A Three-Helix Minibinder on a Glyoxalase-Family Protein

A lone tryptophan marks one edge of the site we are studying, with a tyrosine and a histidine close by on the same helix. It belongs to the target, the glyoxalase/fosfomycin resistance/dioxygenase domain-containing protein from Marinomonas. Everything that follows, shapes and outcomes alike, is computed, and no experiment has tested it.

The target sequence is: MSQHTVFVENLADATSYYQSVFGLQPKVGSESSEPTPSLSLSASGANKQGVSLLLVEDALAAMEATKVSHSMSAIEWHSAQFWEDYHAFSGFGVVFESLPNEQAQHKQVTFMDAYGVHWQLIATE
The starting binder, 64 residues long, is: QKVYTAEQINELKSVHFAQADAPPPDPELFNRFMYLIKKYDFPRRVIRKLAREKFPDTKARLAQ

The predicted pose of the binder on its target:
């Protein structure tokens, strides 16, 4: 549950995306070239998210991933600033899968990012 | 697979990008977005690509 693998066509582009949109950072010493280039990204201490992604540069696997019509799991993104984070994600062009659910005890919404990863933005309050 | 006209794609992109600029969620824009997806039967790979196209364009503008 702590790490999610994402197959990408270009490792540098994907790293830039997740750093810019989610504030994730490369884990020191996690770069690998075998069997293909890969890098782990995780939330920095200021974000307090338990998110870890393993980006693997594999164009064929990335292509195959675009053919899957379902993702059954969503990575939880906990936010003390739900609407601010909602608008920031929206401005980066993520595709919301529903209107935010404000009737739950914690506001929440799911969305798909540029690499097809599904996220659930959940208000901490 | 299915070939979509530039006009159909641009209509979908326009609604998607309008949502990106909205303050609180706009139910009319969201419903319009979902309506267009159903109307033109866009495959999920096309919808997914919308997120990627917005990000590169925004990043390029900020870099200038």
């Amino acid at each position: 549950m702590s790490q999610h693998t994402v197959f990408v066509e270009n490792l540098a582009d994907a790293t830039s995306y997740y750093q810019s949109v989610f504030g994730l950072q490369p884990k020191v010493g996690s770069e690998s070239s075998e069997p293909t280039p890969s890098l782990s990204l995780s939330a920095s201490g200021a974000n307090k998210q338990g998110v870890s992604l393993l980006l693997v540069e594999d164009a064929l696997a990335a292509m195959e991933a675009t053919k899957v019509s379902h993702s059954m799991s969503a990575i939880e993104w906990h936010s003390a600033q739900f609407w601010e984070d909602y608008h920031a994600f929206s401005g980066f062009g993520v595709v919301f899968e529903s209107l935010p659910n404000e009737q739950a005890q914690h506001k929440q919404v799911t969305f798909m990012d540029a690499y097809g990863v599904h996220w659930q933005l959940i208000a901490t309050e | 697979q299915k070939v979509y006209t530039a006009e159909q794609i641009n209509e979908l992109k326009s609604v998607h990008f309008a949502q990106a600029d909205a303050p609180p969620p706009d139910p009319e824009l969201f419903n319009r977005f979902m309506y267009l997806i159903k109307k033109y039967d866009f495959p999920r790979r096309v919808i997914r690509k919308l997120a990627r196209e917005k990000f590169p364009d925004t990043k390029a503008r900020l870099a200038q």

The tryptophan is Trp83 of the target, and the starting binder rests Pro25, from the loop after its first helix, against it. Further along, the target offers a loop running from Gly93 to Pro100, then a strand and loop from Met112 to Gly116. The binder's second helix faces the first stretch, and its third helix crosses both. Each candidate below changes the parent sequence, meaning the best design so far.

1. Is Arg48Leu/Ala51Asn an upgrade over the parent sequence for predicted binding? Result: No, it is a predicted downgrade, and the parent sequence stays. Both positions lie on the binder's helix 3. Arg48 rests on the target's Met112, Tyr115 and Gly116 and hydrogen-bonds to the backbone of Tyr115, while Ala51 touches Ala114. The model cannot place the variant with confidence, so its new contacts are unreadable. Leucine cannot replace arginine's hydrogen bond, which may contribute, but the two mutations cannot be separated.

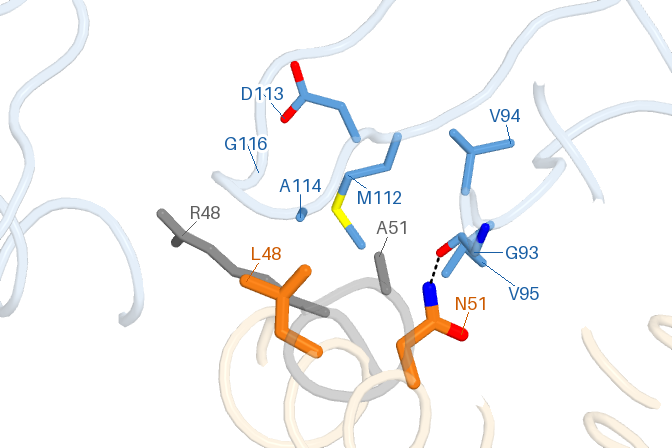
Close-up of Arg48Leu/Ala51Asn beside target residues Gly93 to Val95 and Met112 to Gly116, with the old side chains gray, the new ones orange and the target blue. Throughout, dashed lines are the polar contacts of just the one model drawn; a bond that most other predictions lack is treated as absent in the text.

2. Does Pro25Leu/Pro27Met enhance the predicted binding of the binder to the target? Result: No, it is expected to reduce binding, and the parent sequence is kept. In the parent, Pro25 sits against the target's Trp83, Tyr86 and Pro100, and Pro27, at the start of helix 2, touches Leu99. The variant has no reliable placement. Both replacements are greasy, so lost hydrophobicity is an unlikely cause; perhaps the rigidity of proline matters here.

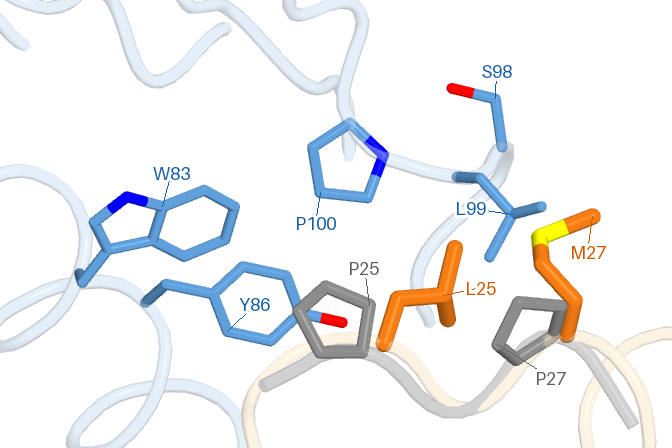
Close-up of Pro25Leu/Pro27Met, laid onto the earlier design's pose, near target residues Trp83, Tyr86, Leu99 and Pro100.

3. Which better describes Pro25Ile/Ala51Lys: a stronger predicted binder than the parent sequence, or a weaker one? Result: A weaker one, by prediction, so nothing is carried forward. Pro25 again gives up its place beside Trp83, Tyr86 and Pro100, and Ala51, next to the target's Ala114, becomes a long, charged lysine. Once more the model settles on no trustworthy arrangement. Burying a charge near Ala114 may be costly, but the change at Pro25 could equally be responsible.

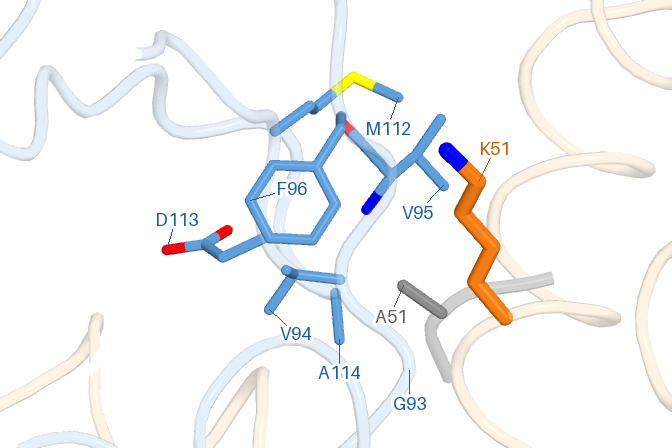
Close-up of Ala51Lys, laid onto the earlier design's pose, near target residues Gly93 to Phe96 and Met112 to Ala114.

4. Is Ala22Ser/Phe33Lys predicted to be a stronger binder? Result: No, it is a weaker binder in the prediction, and the parent sequence stands. Ala22, in the loop after helix 1, only grazes the target's His87. Phe33, on helix 2, lies against the target's Val95. The variant's pose is too uncertain to read. A charged lysine is a poor match for a greasy valine, which is a plausible reason, though serine came along too.

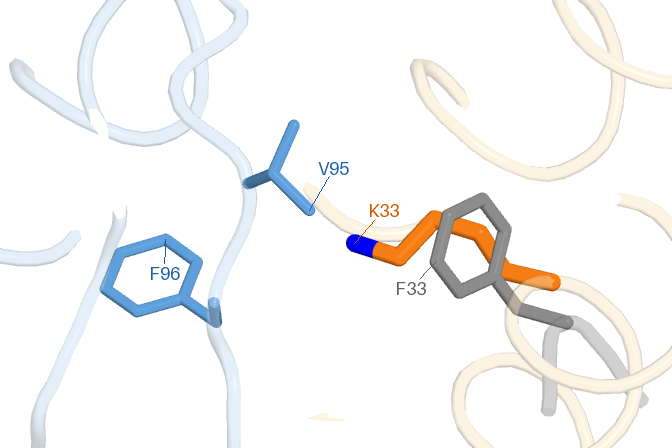
Close-up of Phe33Lys near target residues Val95 and Phe96.

5. Is His16Phe/Ala51Gln an upgrade over the parent sequence for predicted binding? Result: No, the model calls it a downgrade, and it is set aside. His16, on helix 1, hydrogen-bonds to the backbone of the target's Gly93 and also touches Val95. Phenylalanine's side chain cannot form that hydrogen bond. This may explain the loss, but glutamine at 51 changed at the same time, and no confident pose shows what either residue does.

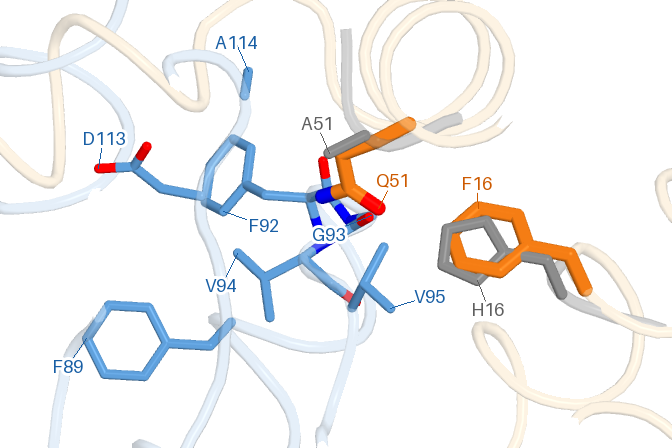
Close-up of His16Phe/Ala51Gln, laid onto the earlier design's pose, near target residues Phe92 to Val95, Asp113 and Ala114.

6. Does Ala22Ser/Arg48Leu/Ala51Gln enhance the predicted binding? Result: Yes, it is predicted to enhance binding by a large margin, and it becomes the parent sequence. Gln51 now reaches the target's Gly93, Val94, Val95, Asp113 and Ala114, and hydrogen-bonds to the backbone of Met112, Asp113 and Ala114. Leu48 rests on Thr66 and Met112, having given up arginine's hydrogen bond. Ser22 has no lasting contact. Elsewhere, the binder's Thr58 gains a hydrogen bond to the backbone of Gly91, while His16 leaves Val95. Glutamine is longer than alanine and polar, which probably helps, though the three mutations arrived together.

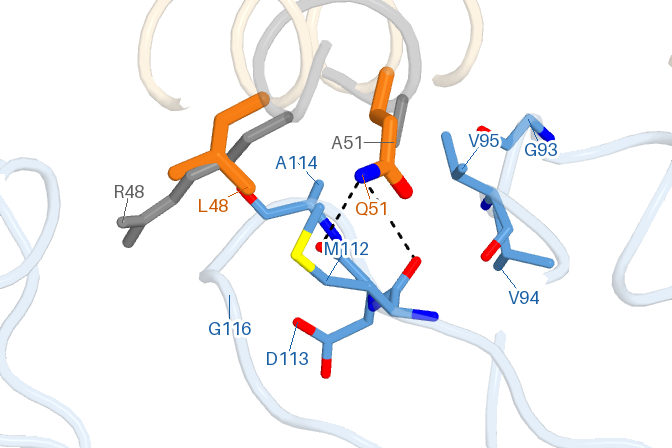
Close-up of Ala51Gln/Arg48Leu near target residues Gly93 to Val95 and Met112 to Gly116.

7. Which better describes His16Phe/Pro24Glu: a stronger predicted binder than the parent sequence, or a weaker one? Result: A much weaker one, by prediction, so the parent sequence remains. Phe16 trades the hydrogen bond to Gly93's backbone for contact with the target's Val95. Residue 24, in the loop, touches nothing steadily before or after. The whole pose shifts: Pro25 leaves Trp83, and Gln51 loses Val94 and its hydrogen bond to Met112's backbone. The lost polar contact at 16 may have started this, but that is only an inference.

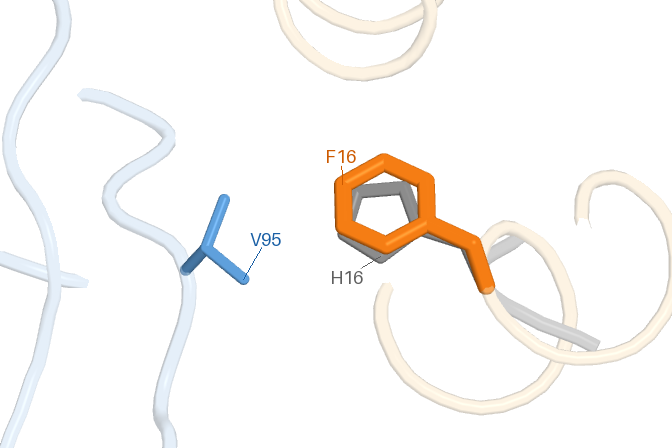
Close-up of His16Phe near target residue Val95, with the old binder laid onto the new pose.

8. Is Gln1Asn/Pro43Ser predicted to be a stronger binder? Result: Yes, stronger in the prediction, and both mutations are carried forward. Here the contacts offer no explanation. Residue 1, at the start of the chain, and residue 43, in the loop before helix 3, have no steady contact with the target in either version.

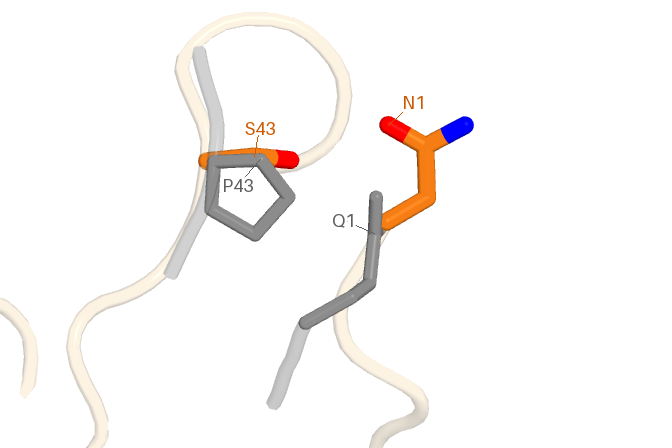
Close-up of Gln1Asn/Pro43Ser, with the old binder laid onto the new pose and no target residue close enough to be drawn.

9. Is Arg44Lys/Lys59Leu an upgrade over the parent sequence for predicted binding? Result: Yes, it is a predicted upgrade, and it becomes the parent sequence. Both residues are on helix 3. Lys44 keeps arginine's contact with the target's Thr66 but drops its hydrogen bond to Gly116's backbone. Leu59 gives up lysine's hydrogen bond to Ser16 and merely brushes Ser20 and Phe92. The gains lie elsewhere: the binder's Pro24 meets Ser90, Phe30 meets Phe96, and Leu48 moves from Thr66 to Tyr115. Those may outweigh the losses, but neither mutation can claim the credit.

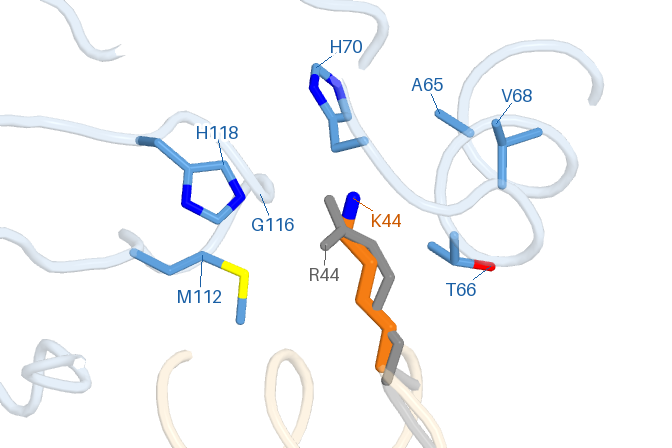
Close-up of Arg44Lys near target residues Ala65, Thr66, Met112 and Gly116.

10. Does Phe30Leu/Gln51Glu enhance the predicted binding? Result: No, it is predicted to reduce binding severely, and the parent sequence stays. Leu30, on helix 2, keeps the target's Ser98 and Leu99 but loses Phe96 and Glu97. Glu51 retains only Val95, and all three of glutamine's hydrogen bonds vanish. The pose shifts, and His16 lets go of Gly93. Glutamate's negative charge close to the target's Asp113 is a likely problem, with the smaller leucine a possible second.

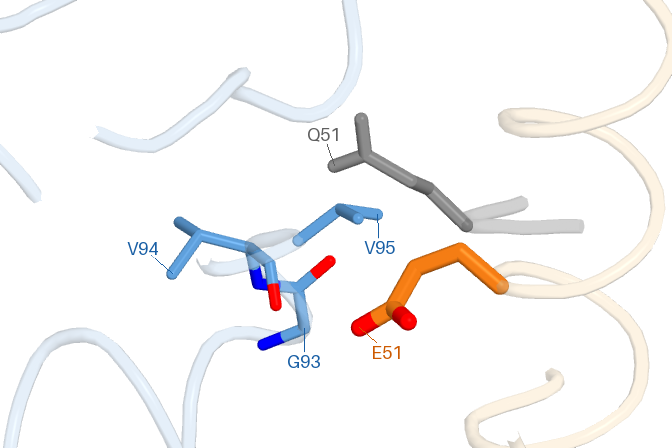
Close-up of Gln51Glu near target residues Gly93, Val94 and Val95, with the old binder laid onto the new pose.

11. Which better describes Gln19Phe/Leu59Lys: a stronger predicted binder than the parent sequence, or a weaker one? Result: A far weaker one, as modelled, so neither mutation is kept. Lys59 forms a salt bridge with the target's Asp13, as opposite charges can. Phe19, on helix 1, loses even glutamine's faint touch on Ser90. The pose moves, His16 loses Gly93, and Ala20 loses Gly91. One new salt bridge apparently does not compensate for that disruption.

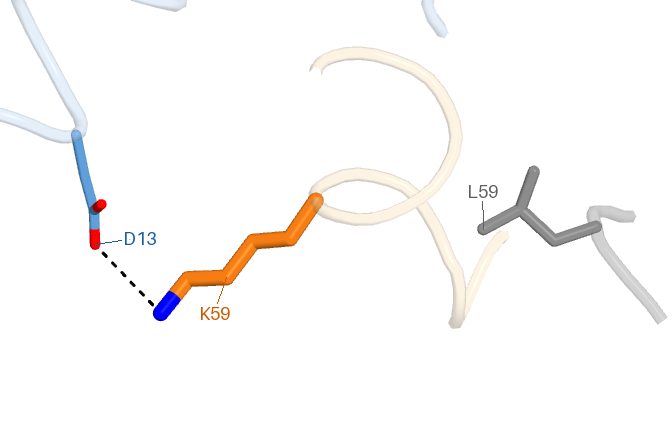
Close-up of Leu59Lys near target residue Asp13, with the old binder laid onto the new pose.

12. Is His16Phe/Pro24Glu, now tried on the newer parent sequence, predicted to be a stronger binder? Result: No, it is a much weaker binder in the prediction, and the parent sequence holds. Phe16 again swaps Gly93 for Val95. This time Pro24 has something to lose, its contacts with the target's Tyr86, His87 and Ser90, and Glu24 keeps none of them. The pose shifts, and Pro25 leaves Trp83 for Pro100. A charged glutamate probably suits that partly aromatic patch less well than proline.

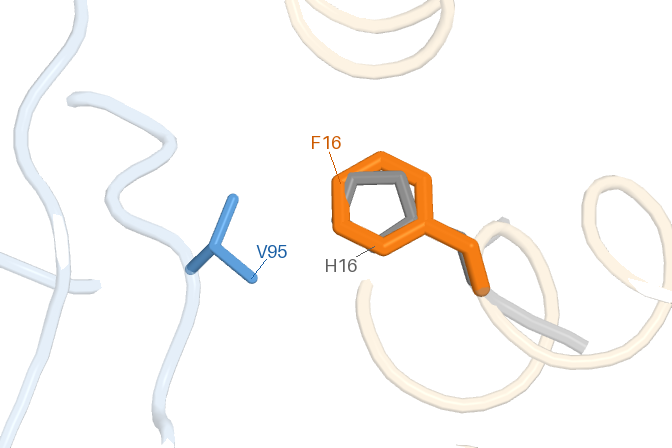
Close-up of His16Phe near target residue Val95, in the newer background, with the old binder laid onto the new pose.

13. Is His16Phe/Arg32Lys an upgrade over the parent sequence for predicted binding? Result: No, it is a large predicted downgrade, and it is not adopted. Residue 32, on helix 2, has no steady target contact as arginine or lysine, and both are positively charged. Suspicion therefore falls on Phe16, which once more gives up the hydrogen bond to Gly93's backbone for contact with Val95. Ala20, Pro24 and Pro25 also lose contacts as the pose shifts.

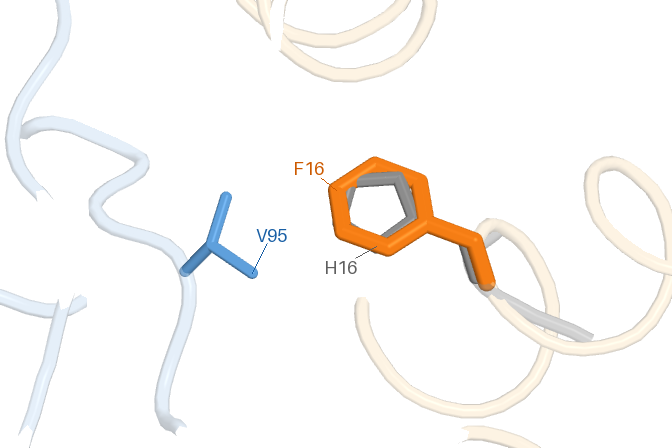
Close-up of His16Phe, made alongside Arg32Lys, near target residue Val95, with the old binder laid onto the new pose.

14. Does Ala20Gly/Ile47Leu/Leu59Phe enhance the predicted binding? Result: No, binding is expected to fall sharply, and the parent sequence is retained. Gly20, on helix 1, loses the target's Gly91. Leu47, on helix 3, moves from Val95 to Met112. Phe59 gains Tyr17, Ala114 and Tyr115, yet Pro24 loses all its contacts. The larger aromatic ring at 59 may push the binder out of register, but three mutations changed at once.

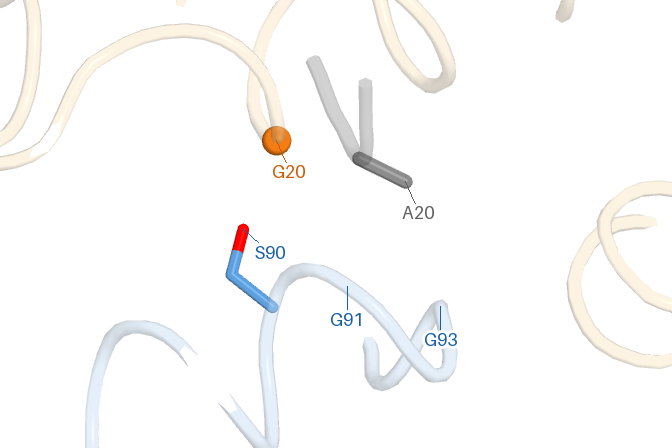
Close-up of Ala20Gly near target residues Ser90, Gly91 and Gly93.

15. Which better describes Gln19Asp/Phe30Tyr/Arg45Tyr: a stronger predicted binder than the parent sequence, or a weaker one? Result: A far weaker one, by prediction, and the parent sequence is unchanged. Phe30 normally covers the target's Phe96, Glu97, Ser98 and Leu99, while Gln19 and Arg45 make only marginal contacts. The model finds no dependable pose. Tyrosine's added hydroxyl may fit poorly at 30, but the blame cannot be assigned.

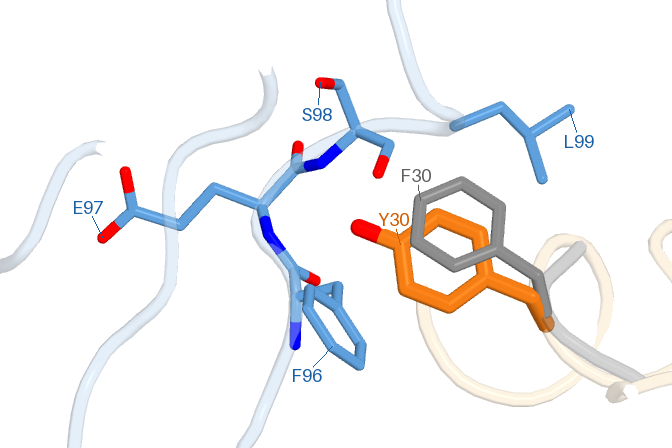
Close-up of Phe30Tyr, laid onto the earlier design's pose, near target residues Phe96 to Leu99.

16. Is Ser22Ala/Pro24Glu/Thr58Gly predicted to be a stronger binder? Result: No, it is a much weaker binder in the prediction, and all three mutations are dropped. Residue 22 contacts nothing steadily either way. Glu24 keeps only a faint touch on the target's His87. Gly58, on helix 3, has no side chain with which to hydrogen-bond to Gly91's backbone, so that contact and the one with Phe92 disappear. Either of these two losses could matter.

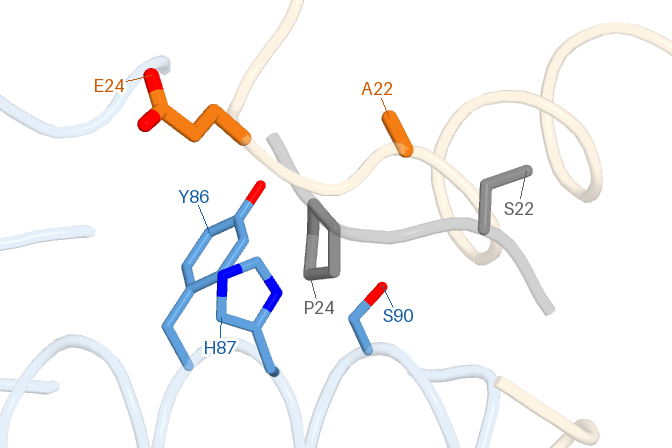
Close-up of Pro24Glu/Ser22Ala near target residues Tyr86, His87 and Ser90.

17. Is His16Phe/Gln19Phe an upgrade over the parent sequence for predicted binding? Result: No, it is a marked predicted downgrade, and the parent sequence stands. Both mutations put greasy rings on helix 1, where His16 had hydrogen-bonded to Gly93's backbone and Gln19 had grazed Ser90. No confident pose emerges. Loss of the histidine's polar contact is again a reasonable suspect, though not an isolated one.

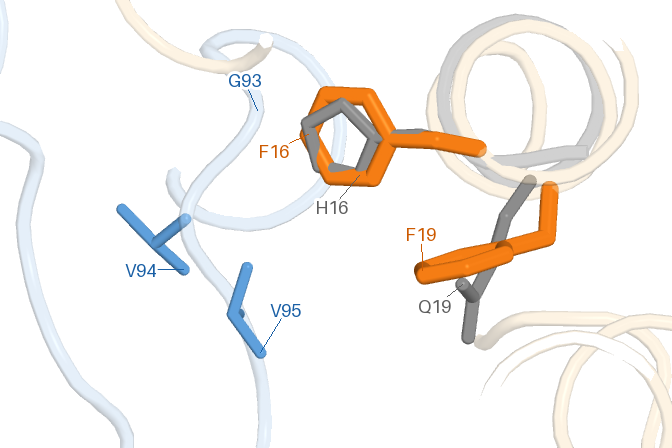
Close-up of His16Phe/Gln19Phe, laid onto the earlier design's pose, near target residues Gly93, Val94 and Val95.

The best design overall is the one adopted at candidate 9. It is predicted to bind far better than the start, and it carries Gln1Asn, Ala22Ser, Pro43Ser, Arg44Lys, Arg48Leu, Ala51Gln and Lys59Leu: NKVYTAEQINELKSVHFAQADSPPPDPELFNRFMYLIKKYDFSKRVILKLQREKFPDTLARLAQ

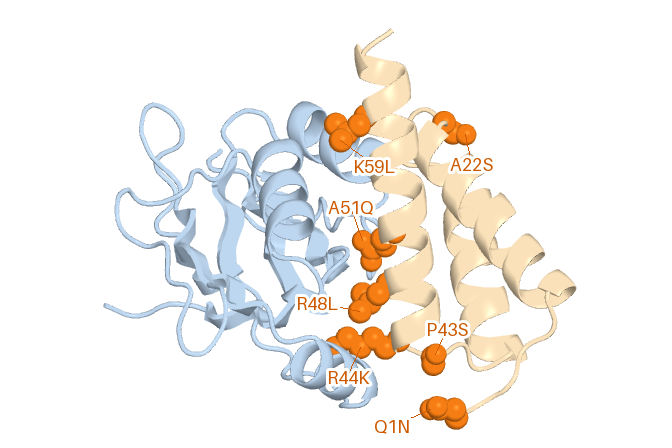
The whole final complex, with the target pale blue, the binder pale orange and the side chains that differ from the start shown as orange spheres.

What, then, does this target want from a binder? The predictions favor a long, polar, uncharged side chain at 51, where glutamine spans the target's Gly93 to Val95 loop and its Met112 to Ala114 stretch. Asparagine, lysine and glutamate there appear only in losing candidates, always with company, and glutamine itself loses once beside His16Phe. At 16 they favor histidine, bonded to Gly93's backbone; phenylalanine fails in every pairing tried. Threonine at 58 plausibly serves Gly91 in the same way.

Around these sit the greasy contacts. Prolines at 24 and 25 suit the patch around Trp83, Tyr86 and His87, and phenylalanine at 30 suits Phe96 to Leu99. Phe33 and Ile47 meet Val95, and Leu48 serves well beside Met112 and Tyr115. Phe55, never varied, lies against Tyr17, Ser20, Val21 and Phe92, while Arg52, also untouched, pairs with Glu9. The advice, still awaiting experiment, is to avoid charge at 24, 33 and 51, to keep the ring at 30, and not to expect an added contact at 59 to rescue a disturbed pose.